Computed mutants of a three-stranded, helical minibinder against a universal stress protein

The target was a universal stress protein from Actinomycetota, possibly one domain of a longer chain; the family is widely associated with survival under stress. Every structure and every outcome described here came from computational prediction, and none was measured at the bench.

Target sequence: MGCYHRILVALDGSPDADAALEHAVELARDQHALITQLTVAPPVPTPVGAAASAPPDAIDAHTALMREATNSIPADIGVTTRLERGNPAETILRLTREEDHDLVVMGSHGHSRVHRALLGSVSERVLQASRVPVLLMRHETAEPVAAGGEPVH

Starting binder sequence: GPPPSHKNGTYLSLDSEEQAEELRDRVKELAKSEEIKRAMKEYGAEIEVEVRKLGTDRVRSEIKFTSKDLMFILFDGIMEIYNEIMAQ

Here is the predicted structure of the unmutated complex.
Amino acid sequence: MGCYHRILVALDGSPDADAALEHAVELARDQHALITQLTVAPPVPTPVGAAASAPPDAIDAHTALMREATNSIPADIGVTTRLERGNPAETILRLTREEDHDLVVMGSHGHSRVHRALLGSVSERVLQASRVPVLLMRHETAEPVAAGGEPVH
Amino acid sequence: GPPPSHKNGTYLSLDSEEQAEELRDRVKELAKSEEIKRAMKEYGAEIEVEVRKLGTDRVRSEIKFTSKDLMFILFDGIMEIYNEIMAQ
């Protein structure tokens, strides 16, 4: 019998991550657990002439993602909304150690879906190195379209 | 370790202790407006703001709420302050 108390949910706005949040909420209700919802802003490459800080549109996108995700969590579930900067996989792994999270819930892929891969690079790295259970979620409306629906070259 | 509690929060990473302390101080000032004081009394809600330094390179502000409603009310204001600090 697993008794989860602090669930870390990684968000990037992708359908898989949305499914992950949905399931994390159901589990948190059943387990009376707290949710930490994590958004990681990767380092933005800084081409010559680019601002040193994140572009305004990128900041607004993170704010909107955090607000919408928090709105989807029922009022009786305690939520920490977390914005970090850096490498997503390493940030997820670090936070589980530093803040005693006992479950990670995340999408199997992020925004950059690789047609043939079973897992995105972030989820693969987290699964490889996590010292706590990892629950990977898929958005289920995408029947094998990538195999038959994507343009074949 | 300590027992779990129902806490709501907005945790934001910054690049320096000075930035995190500025965020903390400005969020405390935001919370002093009459509208927010009234909301805190109405919801029986409290806000706590701490700066946490982890190792040599990681600093964050932890803005903790006893009420999710208060967290929502302050969220856009907190993010505006954060964005201004990070744009410096």
């Amino acid at each position: 019998m697993g008794c989860y108390h602090r669930i870390l949910v990684a968000l990037d706005g992708s359908p898989d991550a949305d499914a992950a949040l949905e399931h994390a909420v159901e589990l948190a209700r059943d387990q009376h657990a707290l949710i930490t919802q994590l958004t990681v802003a990767p380092p933005v490459p800084t081409p010559v002439g680019a601002a040193a800080s994140a572009p305004p549109d990128a900041i607004d996108a993170h704010t909107a993602l955090m607000r919408e995700a928090t709105n989807s969590i029922p009022a009786d579930i305690g939520v920490t909304t977390r914005l970090e900067r850096g490498n997503p996989a390493e940030t997820i792994l670090r936070l589980t150690r530093e803040e005693d999270h006992d479950l990670v819930v995340m999408g199997s892929h992020g925004h950059s879906r690789v047609h043939r891969a079973l897992l995105g690079s972030v989820s693969e790295r987290v699964l490889q190195a996590s010292r706590v259970p990892v629950l990977l979620m898929r958005h289920e409306t995408a029947e094998p379209v990538a195999a038959g629906g994507e343009p074949v070259h | 370790g300590p027992p779990p509690s129902h806490k709501n929060g907005t945790y934001l990473s910054l690049d320096s202790e000075e930035q995190a302390e500025e965020l903390r101080d400005r969020v405390k000032e935001l919370a002093k407006s009459e509208e927010i004081k009234r909301a805190m009394k109405e919801y029986g809600a409290e806000i706590e703001v701490e700066v946490r330094k982890l190792g040599t390179d990681r600093v964050r502000s932890e803005i903790k709420f006893t009420s999710k409603d208060l967290m929502f009310i302050l969220f856009d204001g907190i993010m505006e302050i954060y964005n201004e600090i990070m744009a410096q």

The site combined a strand of the target, Val79 to Arg85, with the neighboring helix around Thr63 to Asn71 and the loop from Ile73 to Gly78. In the starting design, the first strand of the binder ran along the target strand. Binder Lys7, Gly9, Tyr11 and Ser13 formed backbone hydrogen bonds there, while the side chain of binder Asn8 bonded to the backbone of target Val79. The third helix of the binder covered the target helix: Phe75 and Met79 lay against Thr63 and Met66, and Asp76 formed a salt bridge with target Arg67. Binder Lys68 reached the loop, and binder Tyr82 and Met86 met target Leu83 and Arg85. On the third strand of the binder, Arg58 and Arg60 sat close to target Arg94 and Arg82, which carry the same charge, although Arg60 also paired with target Glu99.

1. The first mutant was p.Thr10Asn/p.Met79Gln. Binder Thr10, on the first strand, had only a faint contact with target Thr81, whereas binder Met79, on the third helix, lay against target Thr63 and Met66. Computed binding went down by a large margin, and the starting design remained the working design. The model did not settle on a reliable placement, so no new contacts could be read. Glutamine is more polar than methionine and may have suited the surface near Met66 less well, but the share due to Asn10 is unknown.

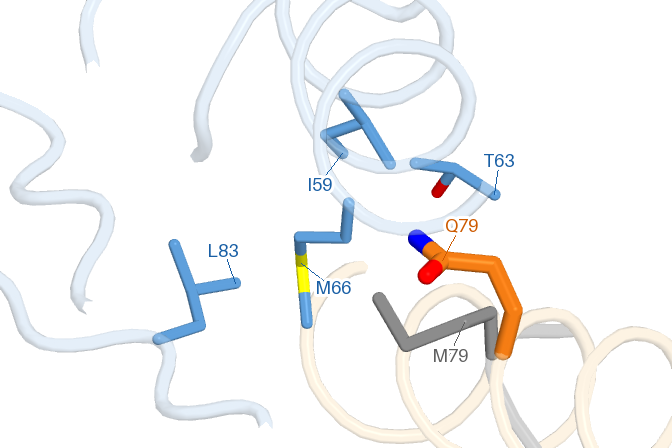
The p.Met79Gln mutation laid onto the earlier design's pose, with the old side chain in gray, the new one in orange and target Ile59, Thr63, Met66 and Leu83 in blue. Here and below, any dashes link polar atoms that lie close in one sampled model; a bond that most other predictions lack is treated as absent in the text.

2. The next mutant, p.Tyr11Leu/p.Phe75Tyr, altered one residue on each face. Binder Tyr11 touched target Thr80 and Arg82 and paired through its backbone with Thr81 and Leu83; binder Phe75 covered target Thr63, Met66 and Arg67. The mutant was inferior by the score and was set aside. Leu11 kept its side-chain contacts but lost the backbone bond to Leu83. Tyr75 kept its contacts and added Thr81, while binder Met79 lost Met66. The weakened strand pairing may have contributed, though the two mutations cannot be separated.

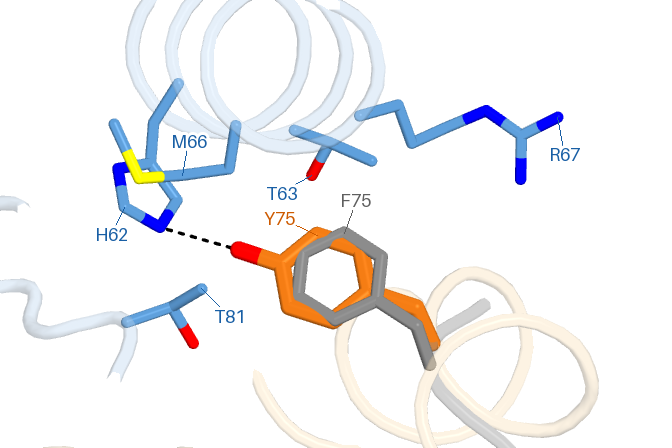
The p.Phe75Tyr mutation, with target His62, Thr63, Met66, Arg67 and Thr81.

3. In p.Tyr11Ile/p.Ser13Ala, both mutations lay on the first strand. Besides the contacts of Tyr11, this mutant affected binder Ser13, which paired through its backbone with target Leu83 and both touched and hydrogen-bonded to Glu84. The pair was favored by the calculation, and both mutations entered the working design. Ile11 preserved every contact of Tyr11. Ala13 kept the backbone bond and the contact with Glu84, but not the hydrogen bond to that residue. A small side chain was perhaps sufficient at position 13, although the gain belongs to the pair.

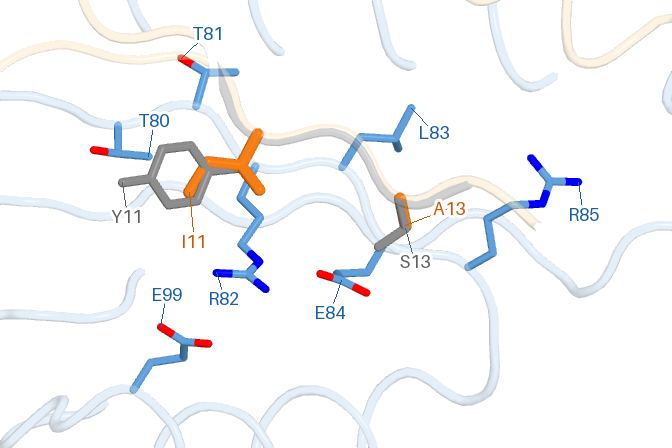
The p.Tyr11Ile and p.Ser13Ala mutations, with target Thr80, Thr81, Arg82, Leu83, Glu84, Arg85 and Glu99.

4. The mutant p.Gly9Glu/p.Ile11Tyr returned tyrosine to position 11 and placed an acid at binder Gly9, whose backbone paired with target Val79 and Thr81. Predicted affinity decreased, so Gly9 and Ile11 were retained. Glu9 kept the pairing and gained a hydrogen bond and packing at Thr80; Tyr11 made the same contacts as Ile11. Elsewhere, binder Asn8 lost its bond to the backbone of Val79, and Lys68 lost its contact with that residue. The new contact at Thr80 may not have repaid those losses.

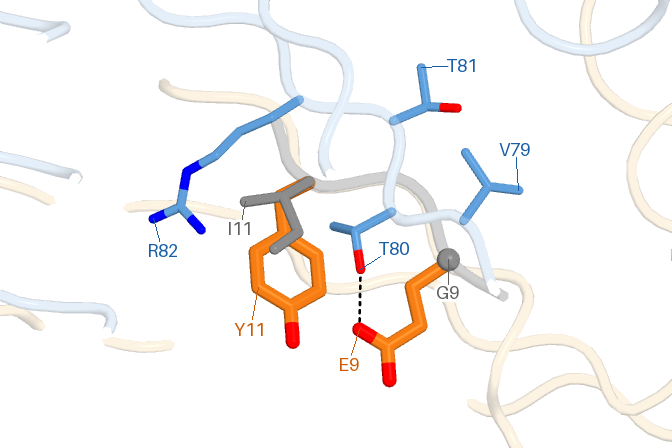
The p.Ile11Tyr and p.Gly9Glu mutations, with target Val79, Thr80, Thr81 and Arg82.

5. The mutant p.Ala13His/p.Asp76Asn changed the small residue beside target Glu84 and the acid that formed a salt bridge with target Arg67. It was strongly disfavored by the calculation, and the working design stood. With no dependable pose, the new contacts remained unknown. Asparagine carries no charge and could not have maintained the salt bridge, which is a plausible part of the loss; the bulkier histidine may also have mattered.

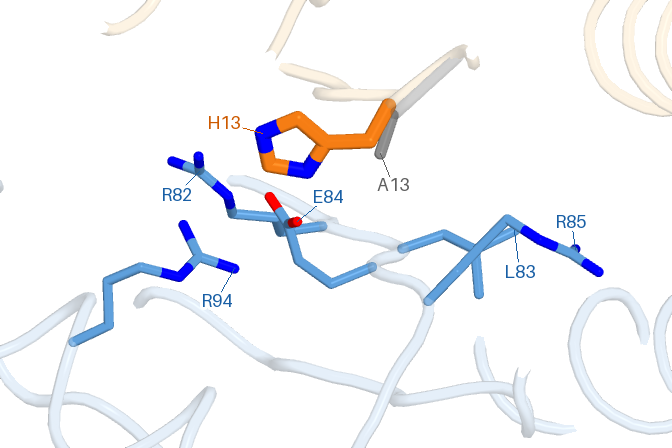
The p.Ala13His mutation laid onto the earlier design's pose, with target Arg82, Leu83, Glu84, Arg85 and Arg94.

6. Position 76 changed again in p.Lys7Asn/p.Asp76Arg. Binder Lys7, in the loop before the first strand, lay against target Leu34 and paired through its backbone with Val79; Asp76 still held Arg67. Predicted binding was greatly diminished, and neither mutation was kept. The placement was again too uncertain to interpret. Arginine at position 76 would have set a positive charge against target Arg67, a likely penalty, but the effect of Asn7 was not isolated.

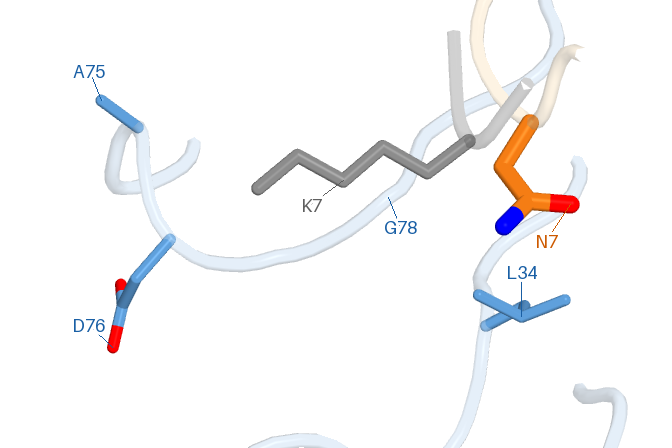
The p.Lys7Asn mutation, with target Leu34, Ala75, Asp76 and Gly78.

7. The mutant p.Ile11Phe/p.Ala13Thr enlarged two side chains on the first strand, one over target Thr80 and Arg82 and the other beside Glu84. By the score it was far inferior to the working design, which was left unchanged. No trustworthy interface was predicted. The added bulk may have been poorly tolerated along this strand, though which residue was responsible could not be determined.

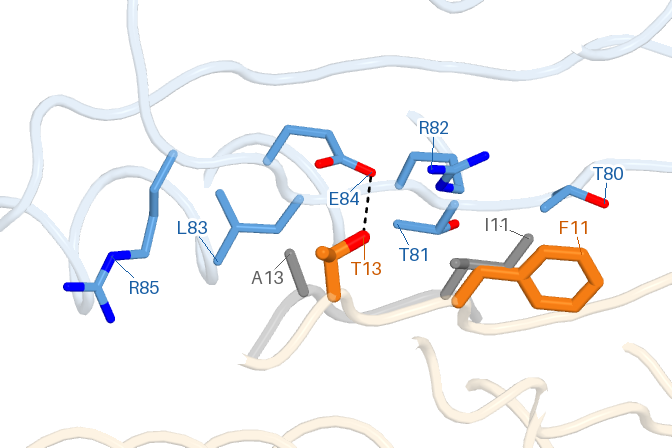
The p.Ile11Phe and p.Ala13Thr mutations, with target Thr80, Thr81, Arg82, Leu83, Glu84 and Arg85.

8. Three mutations were combined in p.Leu12Thr/p.Asp76Lys/p.Met86Phe. Binder Leu12 touched target Leu83, Asp76 formed its salt bridge with Arg67, and Met86, near the end of the third helix, lay against Arg85. Computed binding fell steeply, and all three original residues stayed. The model offered no firm pose. Lysine at position 76 would again have opposed Arg67 with a like charge; the other two mutations may have added to the loss.

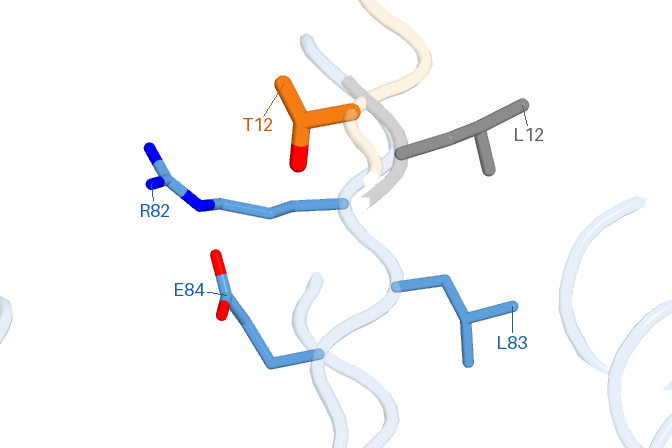
The p.Leu12Thr mutation laid onto the earlier design's pose, with target Arg82, Leu83 and Glu84.

9. In p.Ala13Val/p.Phe72Trp, valine replaced the small residue near target Glu84, and tryptophan replaced binder Phe72, which lay on target Arg67 and Asn71. The calculation disfavored this mutant heavily, and it was not carried forward. Trp72 touched the same residues as before. Val13 still met Glu84 but no longer formed the backbone bond with Leu83. That lost pairing, perhaps caused by the larger side chain, is the clearest visible difference.

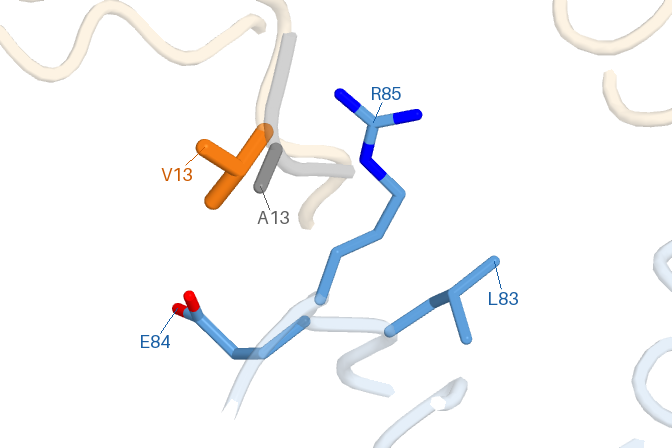
The p.Ala13Val mutation, with target Leu83, Glu84 and Arg85.

10. The mutant p.Pro3Ser/p.Lys68Arg joined a change in a loop without steady target contact to one at the target loop. The side chain of binder Lys68 bonded to the backbone of target Ile73 and Pro74 and lay against Ile73 and Val79. Predicted affinity increased, and both mutations were carried forward. Arg68 bonded to the backbone of Thr70, Ile73, Pro74 and Ile77 and touched Ala75 and Val79. Its larger group, with more capacity for hydrogen bonding, probably helped; Ser3 still had no steady contact.

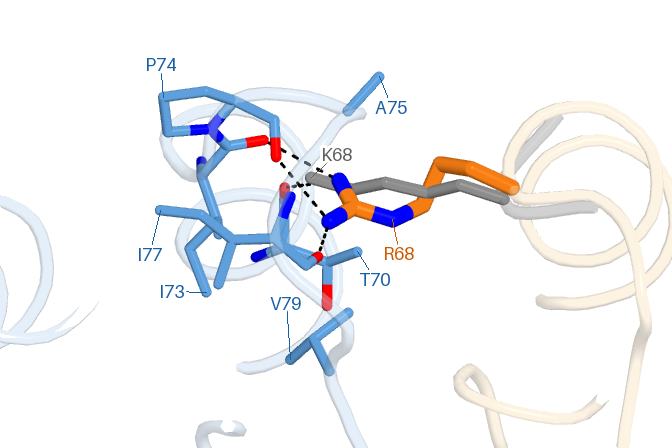
The p.Lys68Arg mutation, with target Thr70, Ile73, Pro74, Ala75, Ile77 and Val79.

11. Phenylalanine reappeared at position 11 in p.Thr10Val/p.Ile11Phe, beside a change at binder Thr10, which had only its faint contact with target Thr81. The mutant was predicted to diminish binding severely, and the working design was kept. Phe11 nevertheless preserved all the contacts of Ile11. Val10 lay more firmly on Thr81, binder Arg60 met Arg82, and binder Met71 met Thr81. These contacts do not explain the loss.

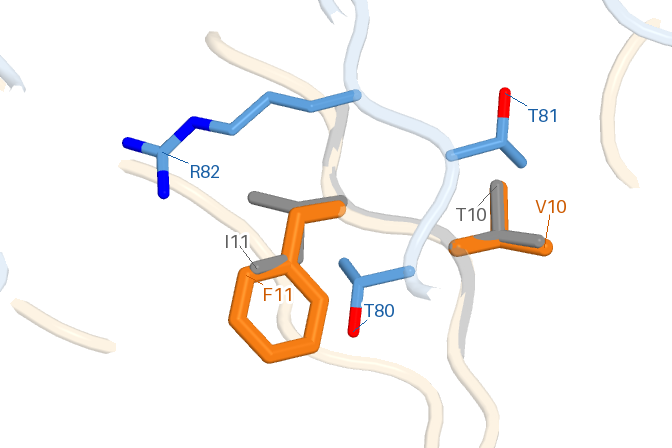
The p.Ile11Phe and p.Thr10Val mutations, with target Thr80, Thr81 and Arg82.

12. The mutant p.Lys7Asp/p.Asn8Glu placed two acids at the start of the strand pairing, where Lys7 lay against target Leu34 and the side chain of Asn8 bonded to the backbone of Val79. Computed binding went down markedly, leaving Lys7 and Asn8 in place. No settled pose was available. Glutamate is longer than asparagine and charged, so it may not have reproduced the bond to Val79, but Asp7 could equally have contributed.

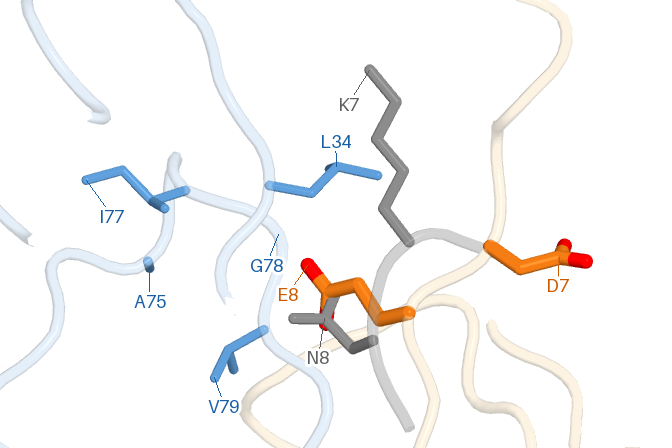
The p.Lys7Asp and p.Asn8Glu mutations laid onto the earlier design's pose, with target Leu34, Ala75, Ile77, Gly78 and Val79.

13. The mutant p.Arg58Gln/p.Arg68Lys/p.Tyr82Arg affected three regions. Binder Arg58 lay near the like charge of target Arg94 but formed a salt bridge with Glu98; Arg68 held the target loop, and Tyr82 lay on Leu83. By the score, the mutant was much inferior, and none of its mutations was adopted. Gln58 retained only a weak contact with Arg94. Lys68 lost the bonds to Thr70 and Ile77, Arg82 kept Leu83 but approached the like charge of Arg85, and binder Met79 lost Met66. The missing charge at position 58 may have mattered, among several candidates.

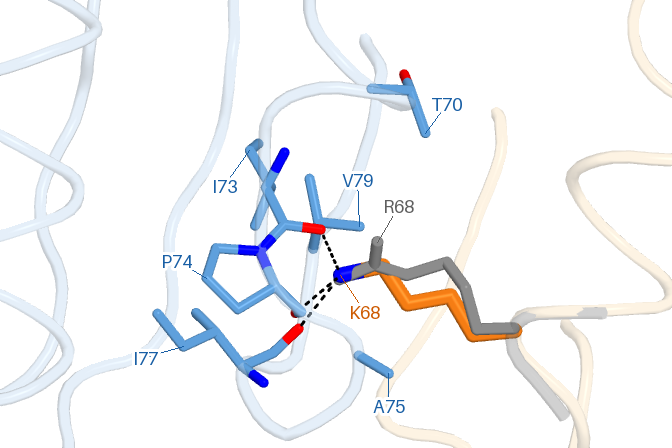
The p.Arg68Lys mutation, with target Thr70, Ile73, Pro74, Ala75, Ile77 and Val79.

14. In p.Leu23Val/p.Gly44Lys/p.Phe72Lys, the first two positions had no steady target contact, while binder Phe72 lay on target Asn71. The mutant was superior by the score, and all three mutations joined the working design. Lys72 still touched Asn71, and positions 23 and 44 remained without steady contact. A charged side chain may suit polar Asn71 better than an aromatic ring, but the contacts barely changed and the gain cannot be assigned.

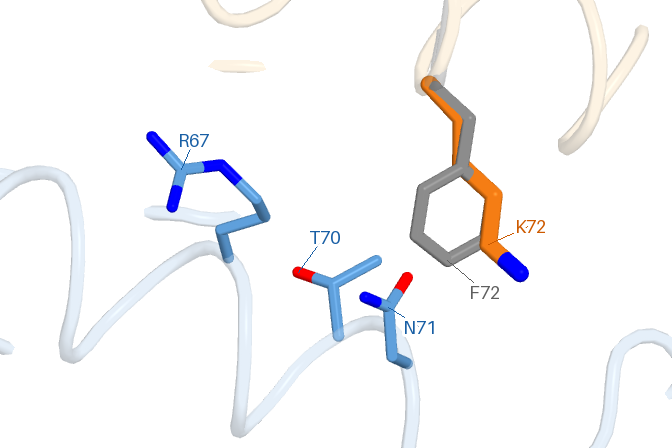
The p.Phe72Lys mutation, with target Arg67, Thr70 and Asn71.

15. The mutant p.Ile11Leu/p.Arg68Phe changed the residue over target Thr80 and Arg82 and the arginine bonded to the target loop. It was disfavored by a wide margin, and Ile11 and Arg68 remained. The predicted arrangement was too uncertain to yield contacts. Phenylalanine has no side-chain group able to replace the hydrogen bonds of Arg68, a probable cost, while the effect of Leu11 stayed unresolved.

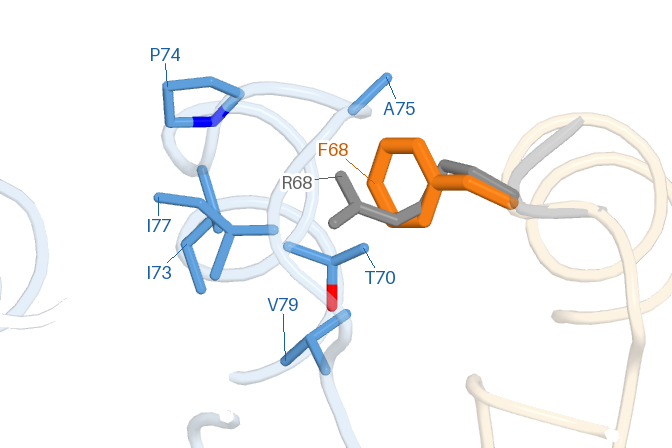
The p.Arg68Phe mutation laid onto the earlier design's pose, with target Thr70, Ile73, Pro74, Ala75, Ile77 and Val79.

16. Two aromatic residues were introduced in p.Ile11Tyr/p.Tyr82Trp: one over target Thr80 and Arg82, the other in place of the tyrosine lying on Leu83. Predicted affinity decreased, and the working design did not change. Tyr11 and Trp82 reproduced the contacts of the residues they replaced, so the contact pattern gives no reason for the decline.

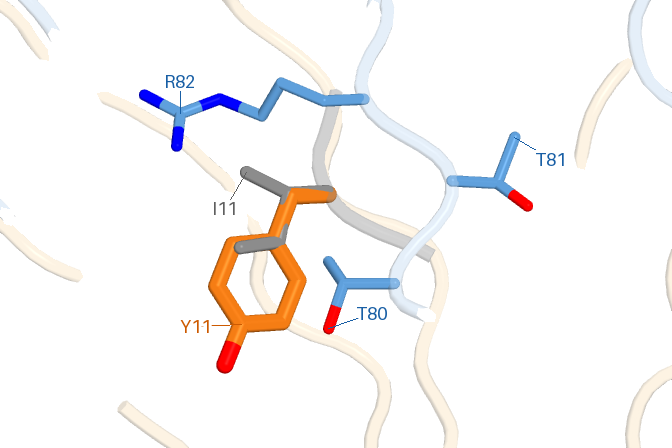
The p.Ile11Tyr mutation, with target Thr80, Thr81 and Arg82.

17. The mutant p.Asn8Gln/p.Gly9Glu/p.Arg68Glu altered the side-chain bond to target Val79, the glycine paired with Val79 and Thr81, and the arginine at the target loop. Computed binding dropped substantially, and the mutant was rejected. Gln8 bonded to the backbone of Ile77 instead of Val79. Glu9 kept its pairing and gained Thr80, whereas Glu68 held only Ala75. Glutamate is shorter than arginine and oppositely charged, which may explain the reduced hold on the loop.

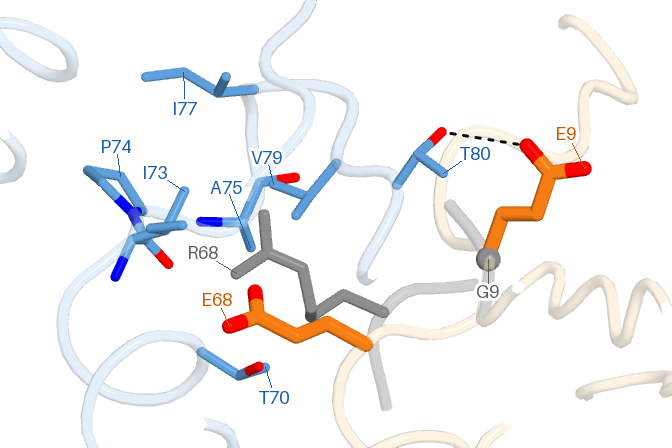
The p.Arg68Glu and p.Gly9Glu mutations, with target Thr70, Ile73, Pro74, Ala75, Ile77, Val79 and Thr80.

The best design overall was therefore the p.Leu23Val/p.Gly44Lys/p.Phe72Lys mutant, which also carried p.Tyr11Ile, p.Ser13Ala, p.Pro3Ser and p.Lys68Arg. Its predicted binding was far superior to that of the starting design.

Final binder sequence: GPSPSHKNGTILALDSEEQAEEVRDRVKELAKSEEIKRAMKEYKAEIEVEVRKLGTDRVRSEIKFTSRDLMKILFDGIMEIYNEIMAQ

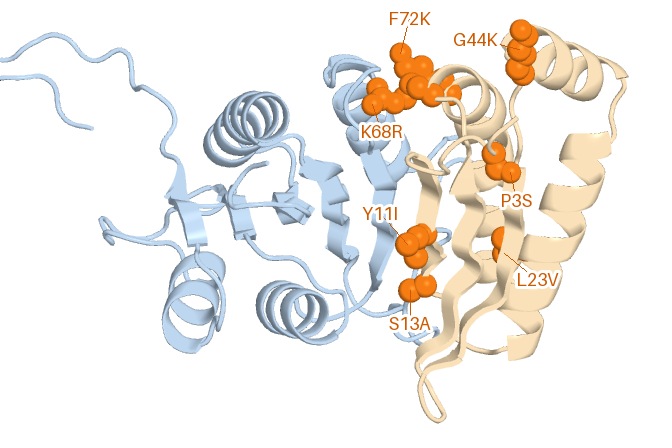
The whole final complex, with the target in pale blue, the binder in pale orange and the side chains that differ from the start as orange spheres.

Taken together, the predictions favor a binder whose first strand pairs closely with target Val79 to Leu83. Isoleucine was the preferred residue at position 11: tyrosine, leucine and phenylalanine all accompanied losses, though always beside other mutations. Alanine was favored at position 13, where histidine, threonine and valine appeared only in much weaker mutants, so bulk is best avoided there. Lys7, Asn8, Gly9 and Leu12 are best retained, since no replacement at these positions accompanied a gain.

At the target loop, position 68 calls for a long, positively charged side chain able to bond to backbone groups. Arginine was favored over lysine, while phenylalanine and glutamate came with large losses. Position 76 calls for an acid facing target Arg67; neutral or positive replacements all coincided with large losses. Nonpolar Met79 suits the surface at Thr63 and Met66, and Phe75 and Tyr82 are sensibly kept. Lysine was acceptable at position 72, on Asn71, but its own benefit remains unproven. Because nearly every mutant combined mutations at the interface, these preferences are guides for further design, not isolated effects.